Changes to a nanobody at the surface of Blautia ImmR

A tryptophan in a loop of the target is the most distinctive residue of this site, which also offers a hydrophobic stretch of helix and a set of polar and charged side chains. The target is the HTH-type transcriptional regulator ImmR from Blautia. However plausible they seem, all structures and binding effects described here were computed, not measured.

Target sequence: MGNRLRILRKTRNLTQEVVSSELGISQQTLSRCEIDITTLQIDLLYKIAQYYNVSTDYILGLSDNKWTTEQNILVNQFFLKYQDIFEAFEALDDYDKELIRGLIAQMKKIKNERY

Starting nanobody: QVQLVQSGGGLVQAGGSLRLSCAASVRFFRFFQFGWYRQAPGKQRELVADINLVGNTKYADSGKGRFTISRDNAKNTVYLQMNRLKPEDTAVYYCHAELGFNIEANAWGQGTQVTVSS

Folding the sequences together gives this model.
């Protein structure tokens, strides 16, 4: 449970010394939280979530999704913008899907070559 | 696979400016968050600035007001504009990319040296 903080830190190639200094806590405090997330006070949870730019649900093990609610809304809005195209494409058979994929690839190649 | 190619470093006089670039070879570039980190000789790596997929930015105190992170989703590129450079900014700068729901989709750029002479 607490190893999600360790994963977040190591993914960014940071030491406990640097992260604890940036958070205004001791390295020992950060080490305890990385081992056992239940030792984490709410004020520090807020700071850690902002520091790593991830959801508190991810830190607490309640979700595997690191995105905040605002980030998820943006992602959903992006895909909803093209929902009619996605639904139409999914209704095609595999042959027609490959034709459309090929057309898109060729149009992209031609566009990149215009200038 | 996420690959990041950096450019734009070099030697500059104190007070000068540089723009670092990080070109990403990825699908779904707009959904990644990116960060610039730096590591000076004999020091540990530290965050300089980051930007999430909604465009919110955060800056370390050392560069706040002088550095600007930005992203161009059309060019799959992240930038760090560094103004009023100081000798203390001398370091190797690294870009980092991470996708929020794919635990294996993260990567580091190769690093670029920034040297600020007094």
């Amino acid at each position: 449970m607490g190893n999600r903080l360790r994963i977040l830190r190591k993914t960014r190639n940071l030491t406990q010394e640097v992260v604890s200094s940036e958070l205004g806590i001791s390295q020992q405090t950060l080490s305890r939280c990385e081992i056992d997330i239940t030792t984490l006070q709410i004020d520090l949870l807020y700071k850690i979530a902002q520091y790593y730019n991830v959801s508190t649900d991810y830190i607490l093990g309640l979700s595997d999704n690191k995105w905040t609610t605002e980030q998820n809304i943006l992602v959903n809005q992006f895909f909803l913008k093209y929902q009619d195209i996605f639904e139409a494409f999914e209704a095609l058979d595999d042959y027609d899907k490959e034709l459309i994929r090929g057309l898109i690839a060729q149009m992209k190649k031609i566009k990149n070559e215009r200038y | 696979q996420v690959q990041l190619v950096q450019s734009g470093g070099g030697l500059v006089q104190a007070g000068g400016s540089l723009r670092l670039s990080c070109a990403a070879s990825v699908r779904f570039f707009r959904f990644f968050q990116f960060g610039w980190y730096r590591q000076a000789p004999g020091k540990q790596r530290e965050l300089v600035a980051d930007i999430n997929l909604v465009g919110n930015t955060k800056y370390a105190d050392s560069g706040k007001g002088r550095f600007t992170i930005s992203r161009d989703n059309a060019k799959n590129t992240v930038y760090l504009q560094m103004n009023r450079l100081k000798p203390e900014d001398t370091a190797v700068y690294y870009c980092h990319a991470e996708l929020g729901f794919n635990i294996e989709a993260n990567a580091w750029g190769q690093g670029t040296q920034v040297t600020v002479s007094s």

Residues are numbered sequentially along each chain, not by an antibody scheme. In the starting model, all three binder CDR loops met target Trp67, while the binder's framework lay against the target from Thr11 to Val18. Each design was made from the running best, initially this starting nanobody, and compared with it.

Design 1 had isoleucine in place of Leu53 in CDR2 and arginine in place of Phe101 in CDR3. Both original residues touched target Trp67, and the leucine also met target Gln71. The ranking was essentially unchanged, and the changes were not kept. Both replacements preserved those contacts, suggesting that an isomer of leucine and the long arginine side chain could cover the same surface.

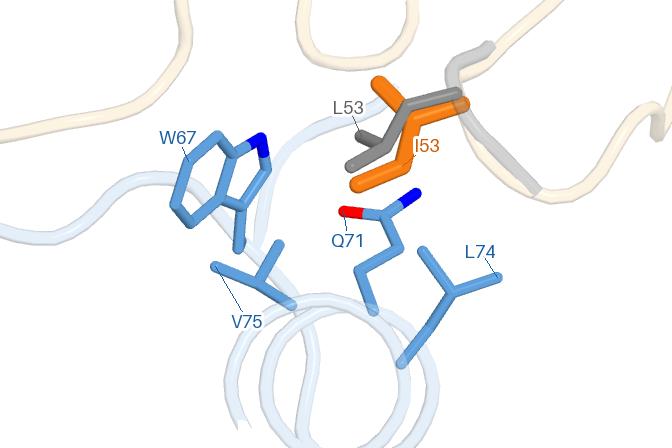
Isoleucine (orange) in place of binder Leu53 (gray), with target Trp67, Gln71, Leu74 and Val75 in blue. The close-ups each come from a single predicted structure, whose polar contacts are dashed; the text counts only contacts that most of the models share.

Design 2 carried lysine in place of Phe31, phenylalanine in place of Asp50, tryptophan in place of Leu53 and aspartate in place of Asn56. Phe31, in CDR1, had rested against target Trp67, Val75, Phe78 and Phe79, and Leu53 against target Trp67 and Gln71; the other two only grazed the target. It ranked far lower. No reliable complex emerged, perhaps because a charged lysine suited the hydrophobic patch poorly, although the added bulk in CDR2 could also have mattered.

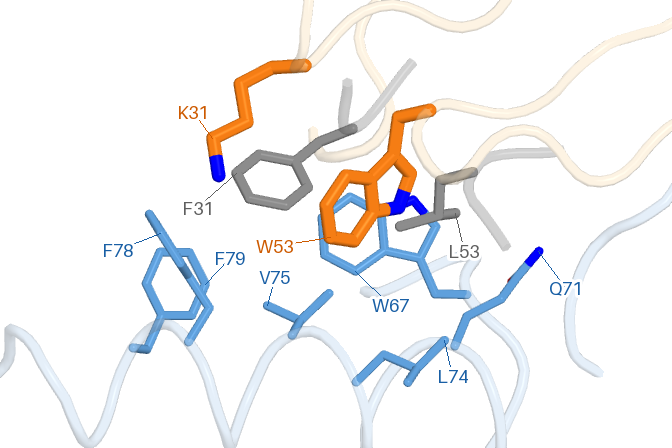
Tryptophan in place of binder Leu53 and lysine in place of Phe31, with target Trp67, Val75, Phe78 and Phe79.

Design 3 put histidine in place of Asn52, a CDR2 residue that hydrogen-bonded to target Asn53. This was predicted to impair binding. The nanobody could not be placed with confidence, and the ring may have been too large for the space.

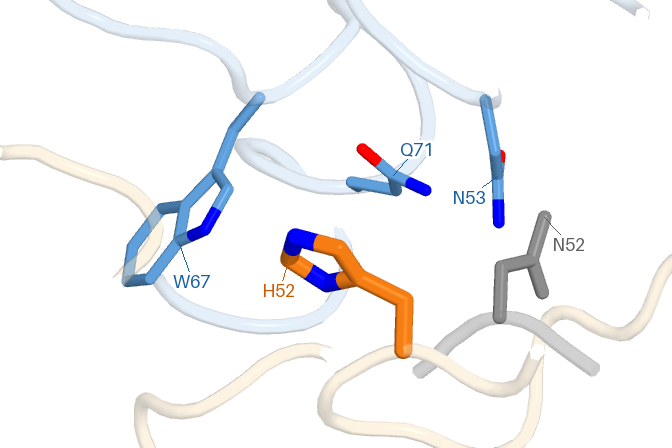
Histidine in place of binder Asn52, with target Asn53, Trp67 and Gln71.

Design 4 combined lysine in place of Arg30, which lay against target Phe78, with serine in place of Leu53, the neighbor of target Trp67 and Gln71. The pair was expected to hurt. The binding geometry was uncertain, but serine would plausibly leave the tryptophan less well covered.

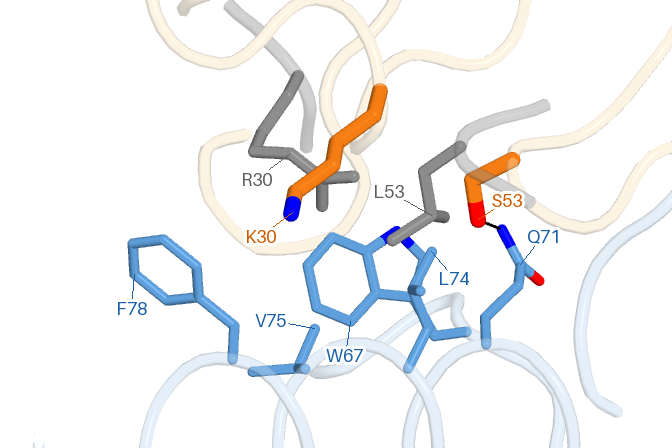
Serine in place of binder Leu53 and lysine in place of Arg30, with target Trp67, Gln71 and Phe78.

Design 5 had only serine in place of Arg30, the CDR1 partner of target Phe78. It was predicted to destabilize the complex greatly. No dependable structure resulted. Arginine can lay its long chain and flat tip against an aromatic ring, which serine was probably too short to reach.

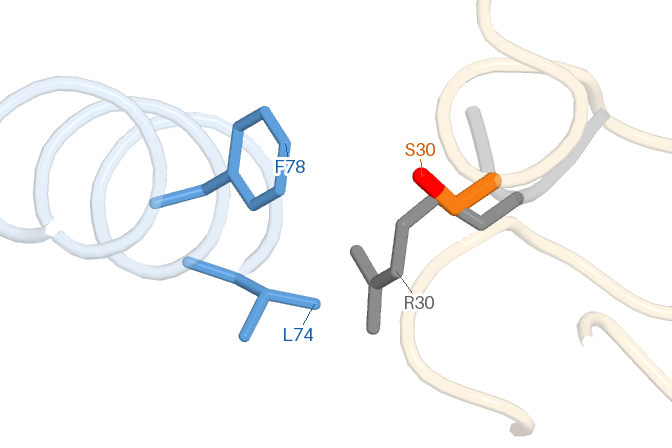
Serine in place of binder Arg30, with target Leu74 and Phe78.

Design 6 introduced tryptophan in place of Phe31, arginine in place of Asp50, isoleucine in place of Gly100 and arginine in place of Asn106. Phe31 had occupied the hydrophobic patch, and Gly100 in CDR3 had made a backbone-to-backbone hydrogen bond with target Lys66; the other contacts were marginal. The design ranked far lower. Its placement was unresolved, and crowding at binder position 31 or 100 was a possible cause.

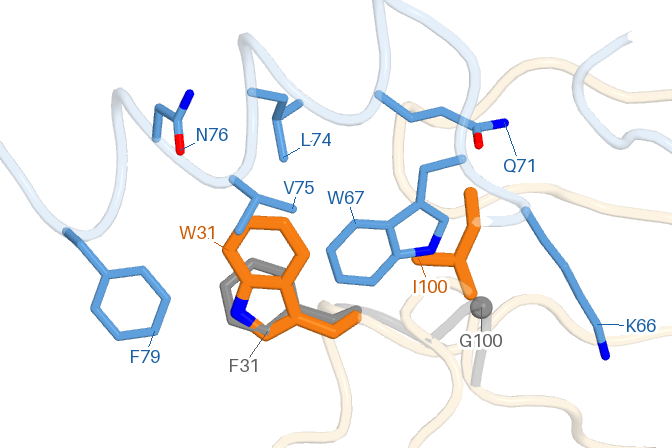
Tryptophan in place of binder Phe31 and isoleucine in place of Gly100, laid onto the earlier pose, with target Lys66, Trp67, Val75 and Phe79.

Design 7 had threonine in place of Leu53, beside target Trp67 and Gln71, and methionine in place of Lys58, a CDR2 residue bonded to the backbone of target Tyr51. These changes were predicted to impair binding. Threonine still touched the tryptophan and gained a hydrogen bond to the glutamine, but methionine merely rested on the tyrosine, and binder Arg30 left target Phe78. New bonds, including some from binder Gln33, apparently did not offset the losses.

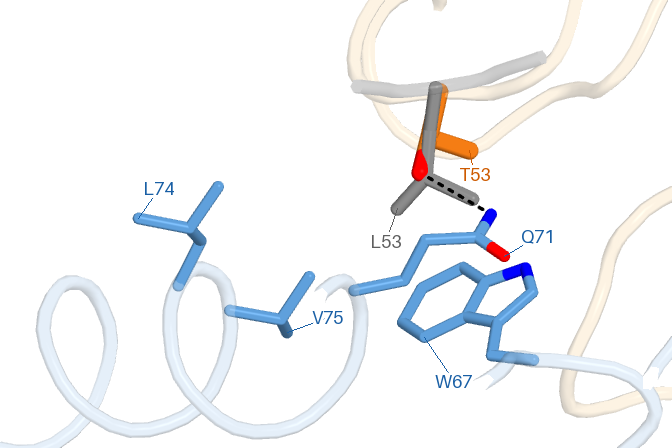
Threonine in place of binder Leu53, with target Trp67 and Gln71.

Design 8 altered CDR3, with valine in place of Leu99, asparagine in place of Gly100, tryptophan in place of Phe101 and serine in place of Asn106. Gly100 and Phe101 had engaged target Lys66 and Trp67, respectively, while the others made glancing contacts. It ranked lower. Yet the asparagine hydrogen-bonded to target Asn65 and the Lys66 backbone, and the new tryptophan still met target Trp67, so the contacts did not explain the result.

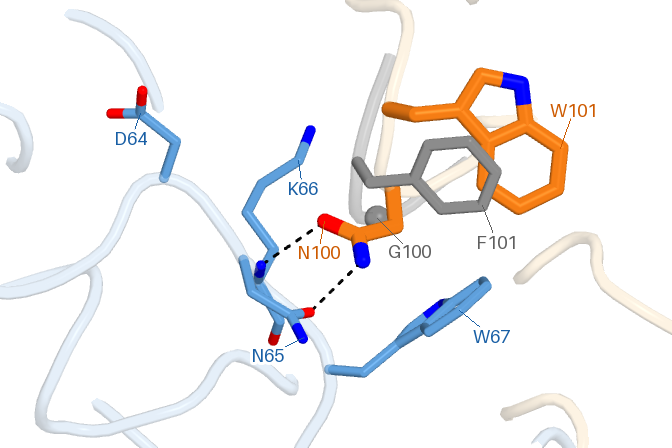
Asparagine in place of binder Gly100 and tryptophan in place of Phe101, with target Asp64 through Trp67.

Design 9 placed leucine in place of Phe31, on the hydrophobic patch, and alanine in place of Gly100, at the backbone of target Lys66. Binding was predicted to be severely impaired. No convincing arrangement was found, suggesting that the aromatic ring, the glycine's compact flexibility, or both were hard to replace.

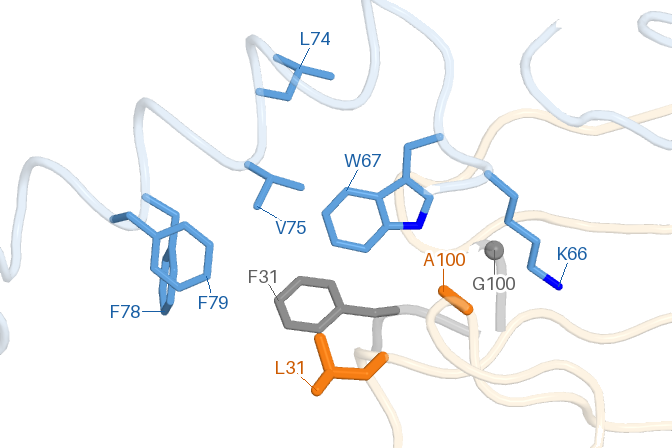
Leucine in place of binder Phe31 and alanine in place of Gly100, with target Lys66, Trp67, Phe78 and Phe79.

Design 10 put threonine in place of Asn52, the hydrogen-bond partner of target Asn53. It ranked higher and became the running best. Threonine touched that asparagine without the bond, while binder Lys58 gained bonds to it and to the backbone of target Gln50, and binder Phe28 reached target Phe79. The compact side chain may have let its neighbors settle more favorably.

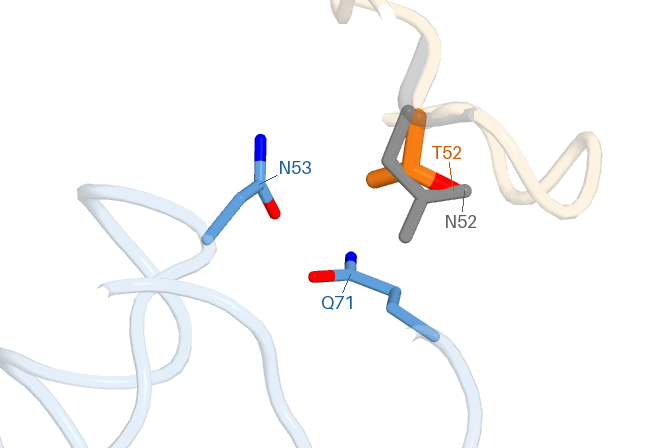
Threonine in place of binder Asn52, with target Asn53 and Gln71.

Design 11 carried methionine in place of Leu53, lysine in place of Gly100, serine in place of Phe101 and leucine in place of Asn102. Leu53 and Phe101 had covered target Trp67, while Gly100 and Asn102 bonded to target Lys66 and Asp64, respectively. The set was expected to hurt greatly. The complex was poorly defined; a lysine beside target Lys66 and reduced cover for the tryptophan were both plausible causes.

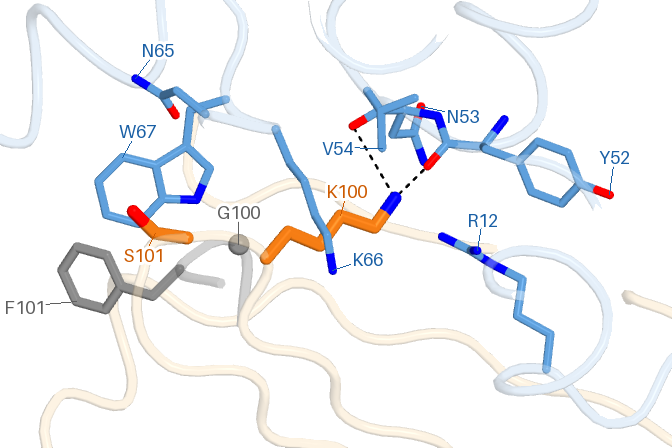
Lysine in place of binder Gly100 and serine in place of Phe101, with target Arg12, Asn65, Lys66 and Trp67.

Design 12 had isoleucine in place of Thr52 and aspartate in place of Asn106, which had contacted target Asn53 and Thr11, respectively. It ranked far lower. Without a trustworthy structure, the cost of a larger, nonpolar group beside the target asparagine could not be separated from that of the new charge.

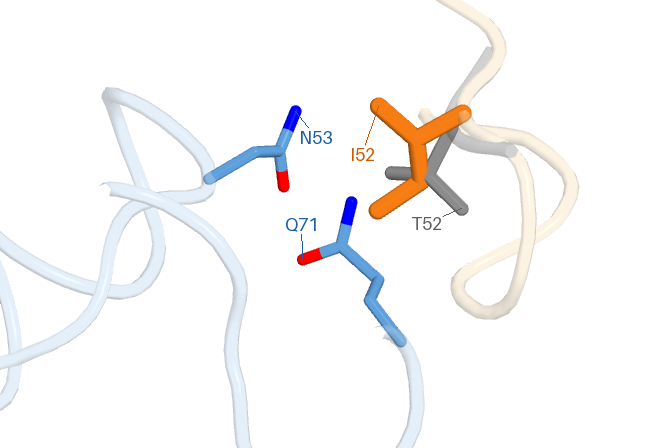
Isoleucine in place of binder Thr52, with target Asn53 and Gln71.

Design 13 introduced asparagine in place of Asp50, glutamine in place of Leu99, histidine in place of Gly100 and arginine in place of Asn102. In that order, the originals had engaged target Asn53, Trp67, Lys66 and Asp64. A large destabilization of the complex was predicted. No clear binding mode remained, possibly because the histidine obstructed the close approach of the two backbones.

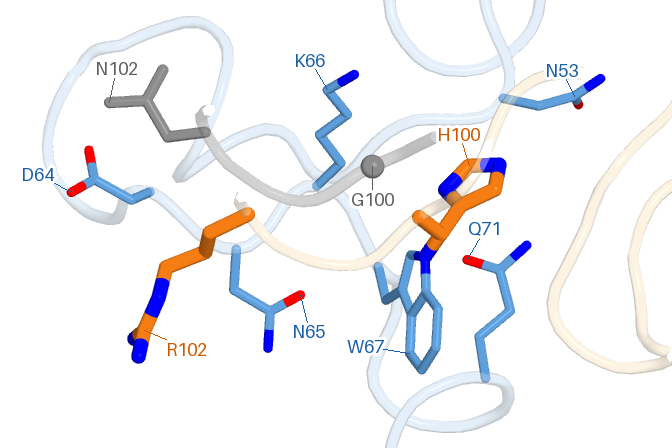
Histidine in place of binder Gly100 and arginine in place of Asn102, with target Asp64 through Trp67.

Design 14 put glycine in place of Glu98, a CDR3 residue that formed salt bridges with target Arg12 and Lys66. The change was expected to hurt. Glycine made no lasting contact, and the backbone bond from binder Gly100 also disappeared. The glutamate probably both paired with the positive charges and held its loop in position.

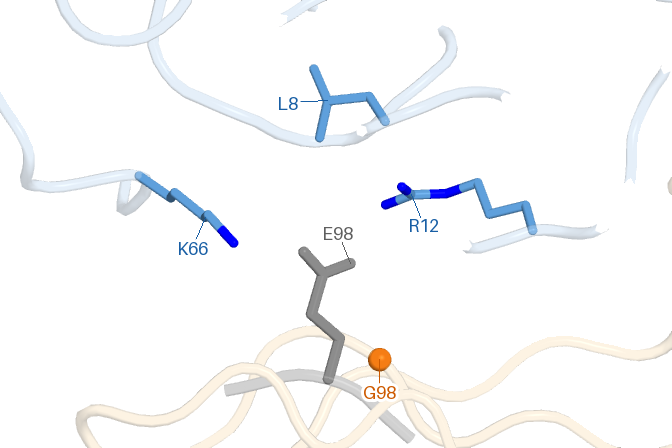
Glycine in place of binder Glu98, with target Leu8, Arg12 and Lys66.

Design 15 combined serine in place of Arg30, tyrosine in place of Phe32, asparagine in place of Thr52 and leucine in place of Val54. Arg30 had touched target Phe78, Thr52 target Asn53, and Val54 target Glu70, Gln71 and Leu74; Phe32 had no stable partner. It ranked lower. Leucine kept the valine's contacts, but serine and tyrosine made none that persisted, and asparagine only brushed the target. Earlier single changes pointed to binder positions 30 and 52 as the likely causes.

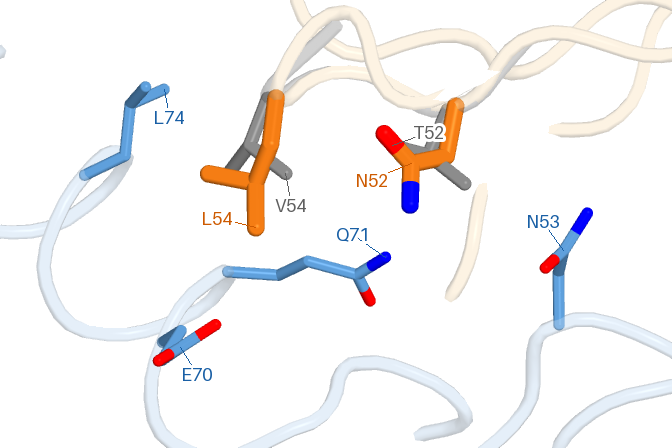
Leucine in place of binder Val54 and asparagine in place of Thr52, with target Asn53, Glu70, Gln71 and Leu74.

Design 16 had phenylalanine in place of Arg30, glutamine in place of Leu53, arginine in place of Leu99 and histidine in place of Asn102. Arg30 had met target Phe78, both leucines target Trp67, and Asn102 target Asp64. Together they were predicted to impair binding. Phenylalanine spread over target Leu74, Val75 and Phe78, but binder Phe31 lost part of that patch, suggesting competition between the rings. Glutamine bonded to target Gln71, and neither leucine's replacement retained the tryptophan contact.

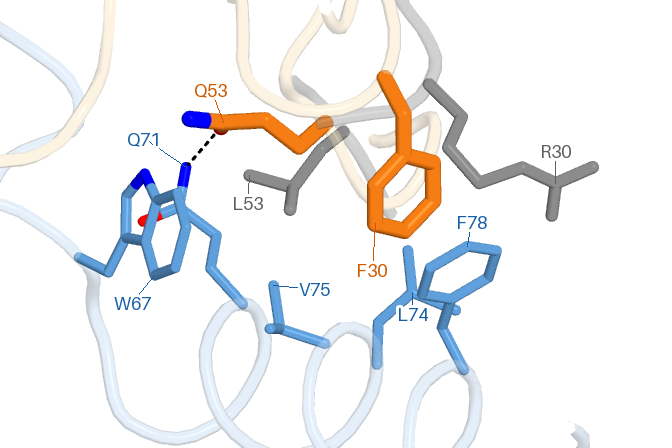
Glutamine in place of binder Leu53 and phenylalanine in place of Arg30, with target Trp67, Gln71, Leu74 and Phe78.

Design 17 carried glycine in place of Leu99, which lay on target Trp67, and lysine in place of Asn102, which hydrogen-bonded to target Asp64. The pair was predicted to improve binding and was carried forward. Glycine only skimmed target Lys66 and the new lysine had no stable partner, although binder Phe101 gained contact with target Asn65. These contacts explained little; a more flexible CDR3 may have fitted better.

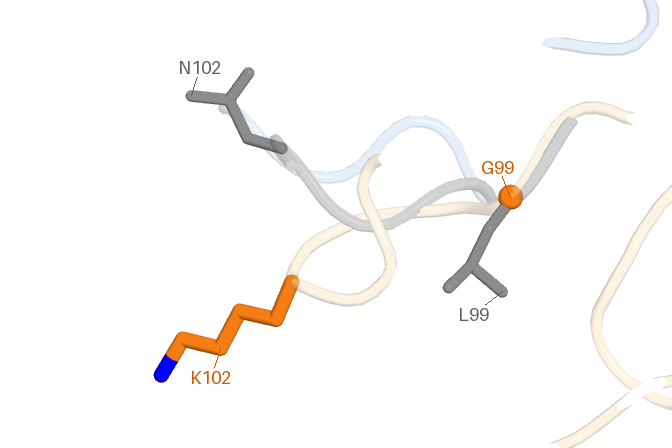
Lysine in place of binder Asn102 and glycine in place of Leu99, with the old binder laid onto the new pose and no target residue near enough to draw.

Design 18 had isoleucine in place of Lys58 and phenylalanine in place of Glu104. The lysine had bonded to target Asn53 and the backbones of target Gln50 and Tyr51, and the glutamate had formed a salt bridge with target Lys66. It ranked far lower. Isoleucine rested on target Tyr51 and phenylalanine on target Trp67, apparently a poor exchange for the polar interactions.

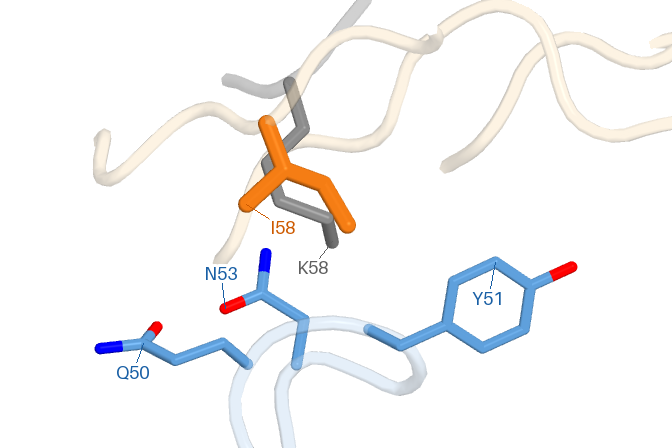
Isoleucine in place of binder Lys58, with target Gln50, Tyr51 and Asn53.

Design 19 introduced isoleucine in place of Phe28, asparagine in place of Gln33, alanine in place of His96 and aspartate in place of Ile103. Phe28 had touched target Phe79, Gln33 and His96 had bonded to the backbones of target Tyr52 and Thr11, and Ile103 had grazed target Trp67. The changes were predicted to stabilize the complex and were kept. None of the new residues made firm contact, but binder Leu53 reached target Leu74, and binder Lys102 formed a backbone-to-backbone bond with target Asp64, despite nearing the like charge of target Arg4. The benefit was probably indirect and could not be assigned to one change.

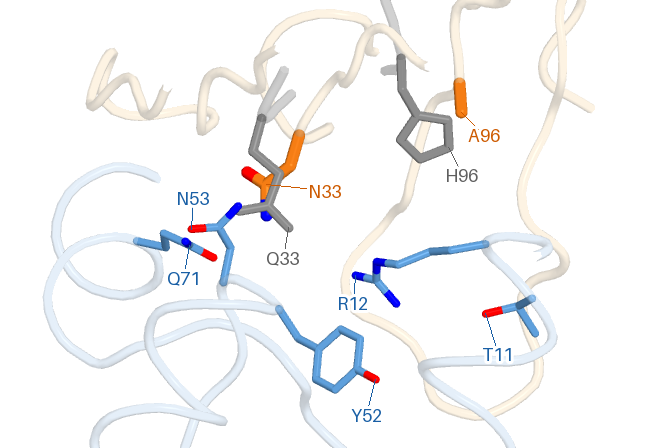
Asparagine in place of binder Gln33 and alanine in place of His96, with target Thr11, Arg12, Tyr52 and Asn53.

Design 19 was the best overall and ranked far higher than the start, with moderate confidence in its predicted interface. It differed from the starting nanobody by Ile28, Asn33, Thr52, Ala96, Gly99, Lys102 and Asp103.

Final nanobody: QVQLVQSGGGLVQAGGSLRLSCAASVRIFRFFNFGWYRQAPGKQRELVADITLVGNTKYADSGKGRFTISRDNAKNTVYLQMNRLKPEDTAVYYCAAEGGFKDEANAWGQGTQVTVSS

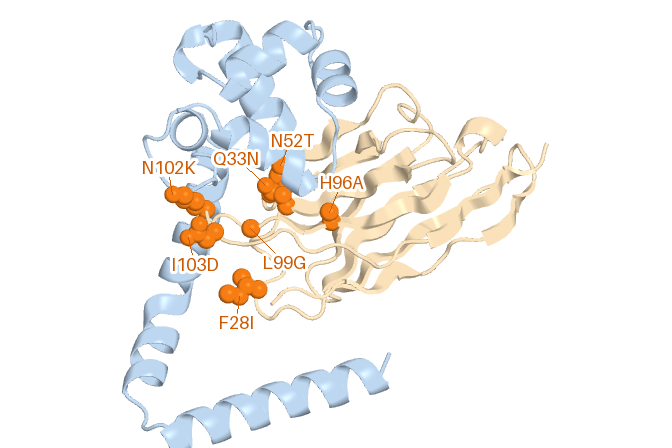
The final complex, with the target pale blue, the binder pale orange and side chains that differ from the start as orange spheres.

Overall, the predictions favored a binder that covered the target's hydrophobic surface from Trp67 to Phe79, using phenylalanine at binder position 31, arginine at 30, aliphatic side chains at 53 and 54, and a large side chain at 101. Around this core they favored polar binder residues: a compact Thr52 beside target Asn53, Lys58 donating hydrogen bonds nearby, and Glu98 pairing with target Arg12 and Lys66. Binder Gly100 supplied a backbone bond to target Lys66, and framework residues Tyr37, Gln44, Arg45 and Trp108, which were never varied, completed the modelled interface.

Single changes argued against serine at binder position 30, histidine at 52 and glycine at 98. The predictions also disfavored every design that replaced binder Phe31 or Gly100, made position 53 polar or made position 58 nonpolar, although those changes always came with others. Additional direct contacts did not ensure a higher rank, and smaller side chains at binder positions 28, 33, 96 and 99 were compatible with better predicted binding.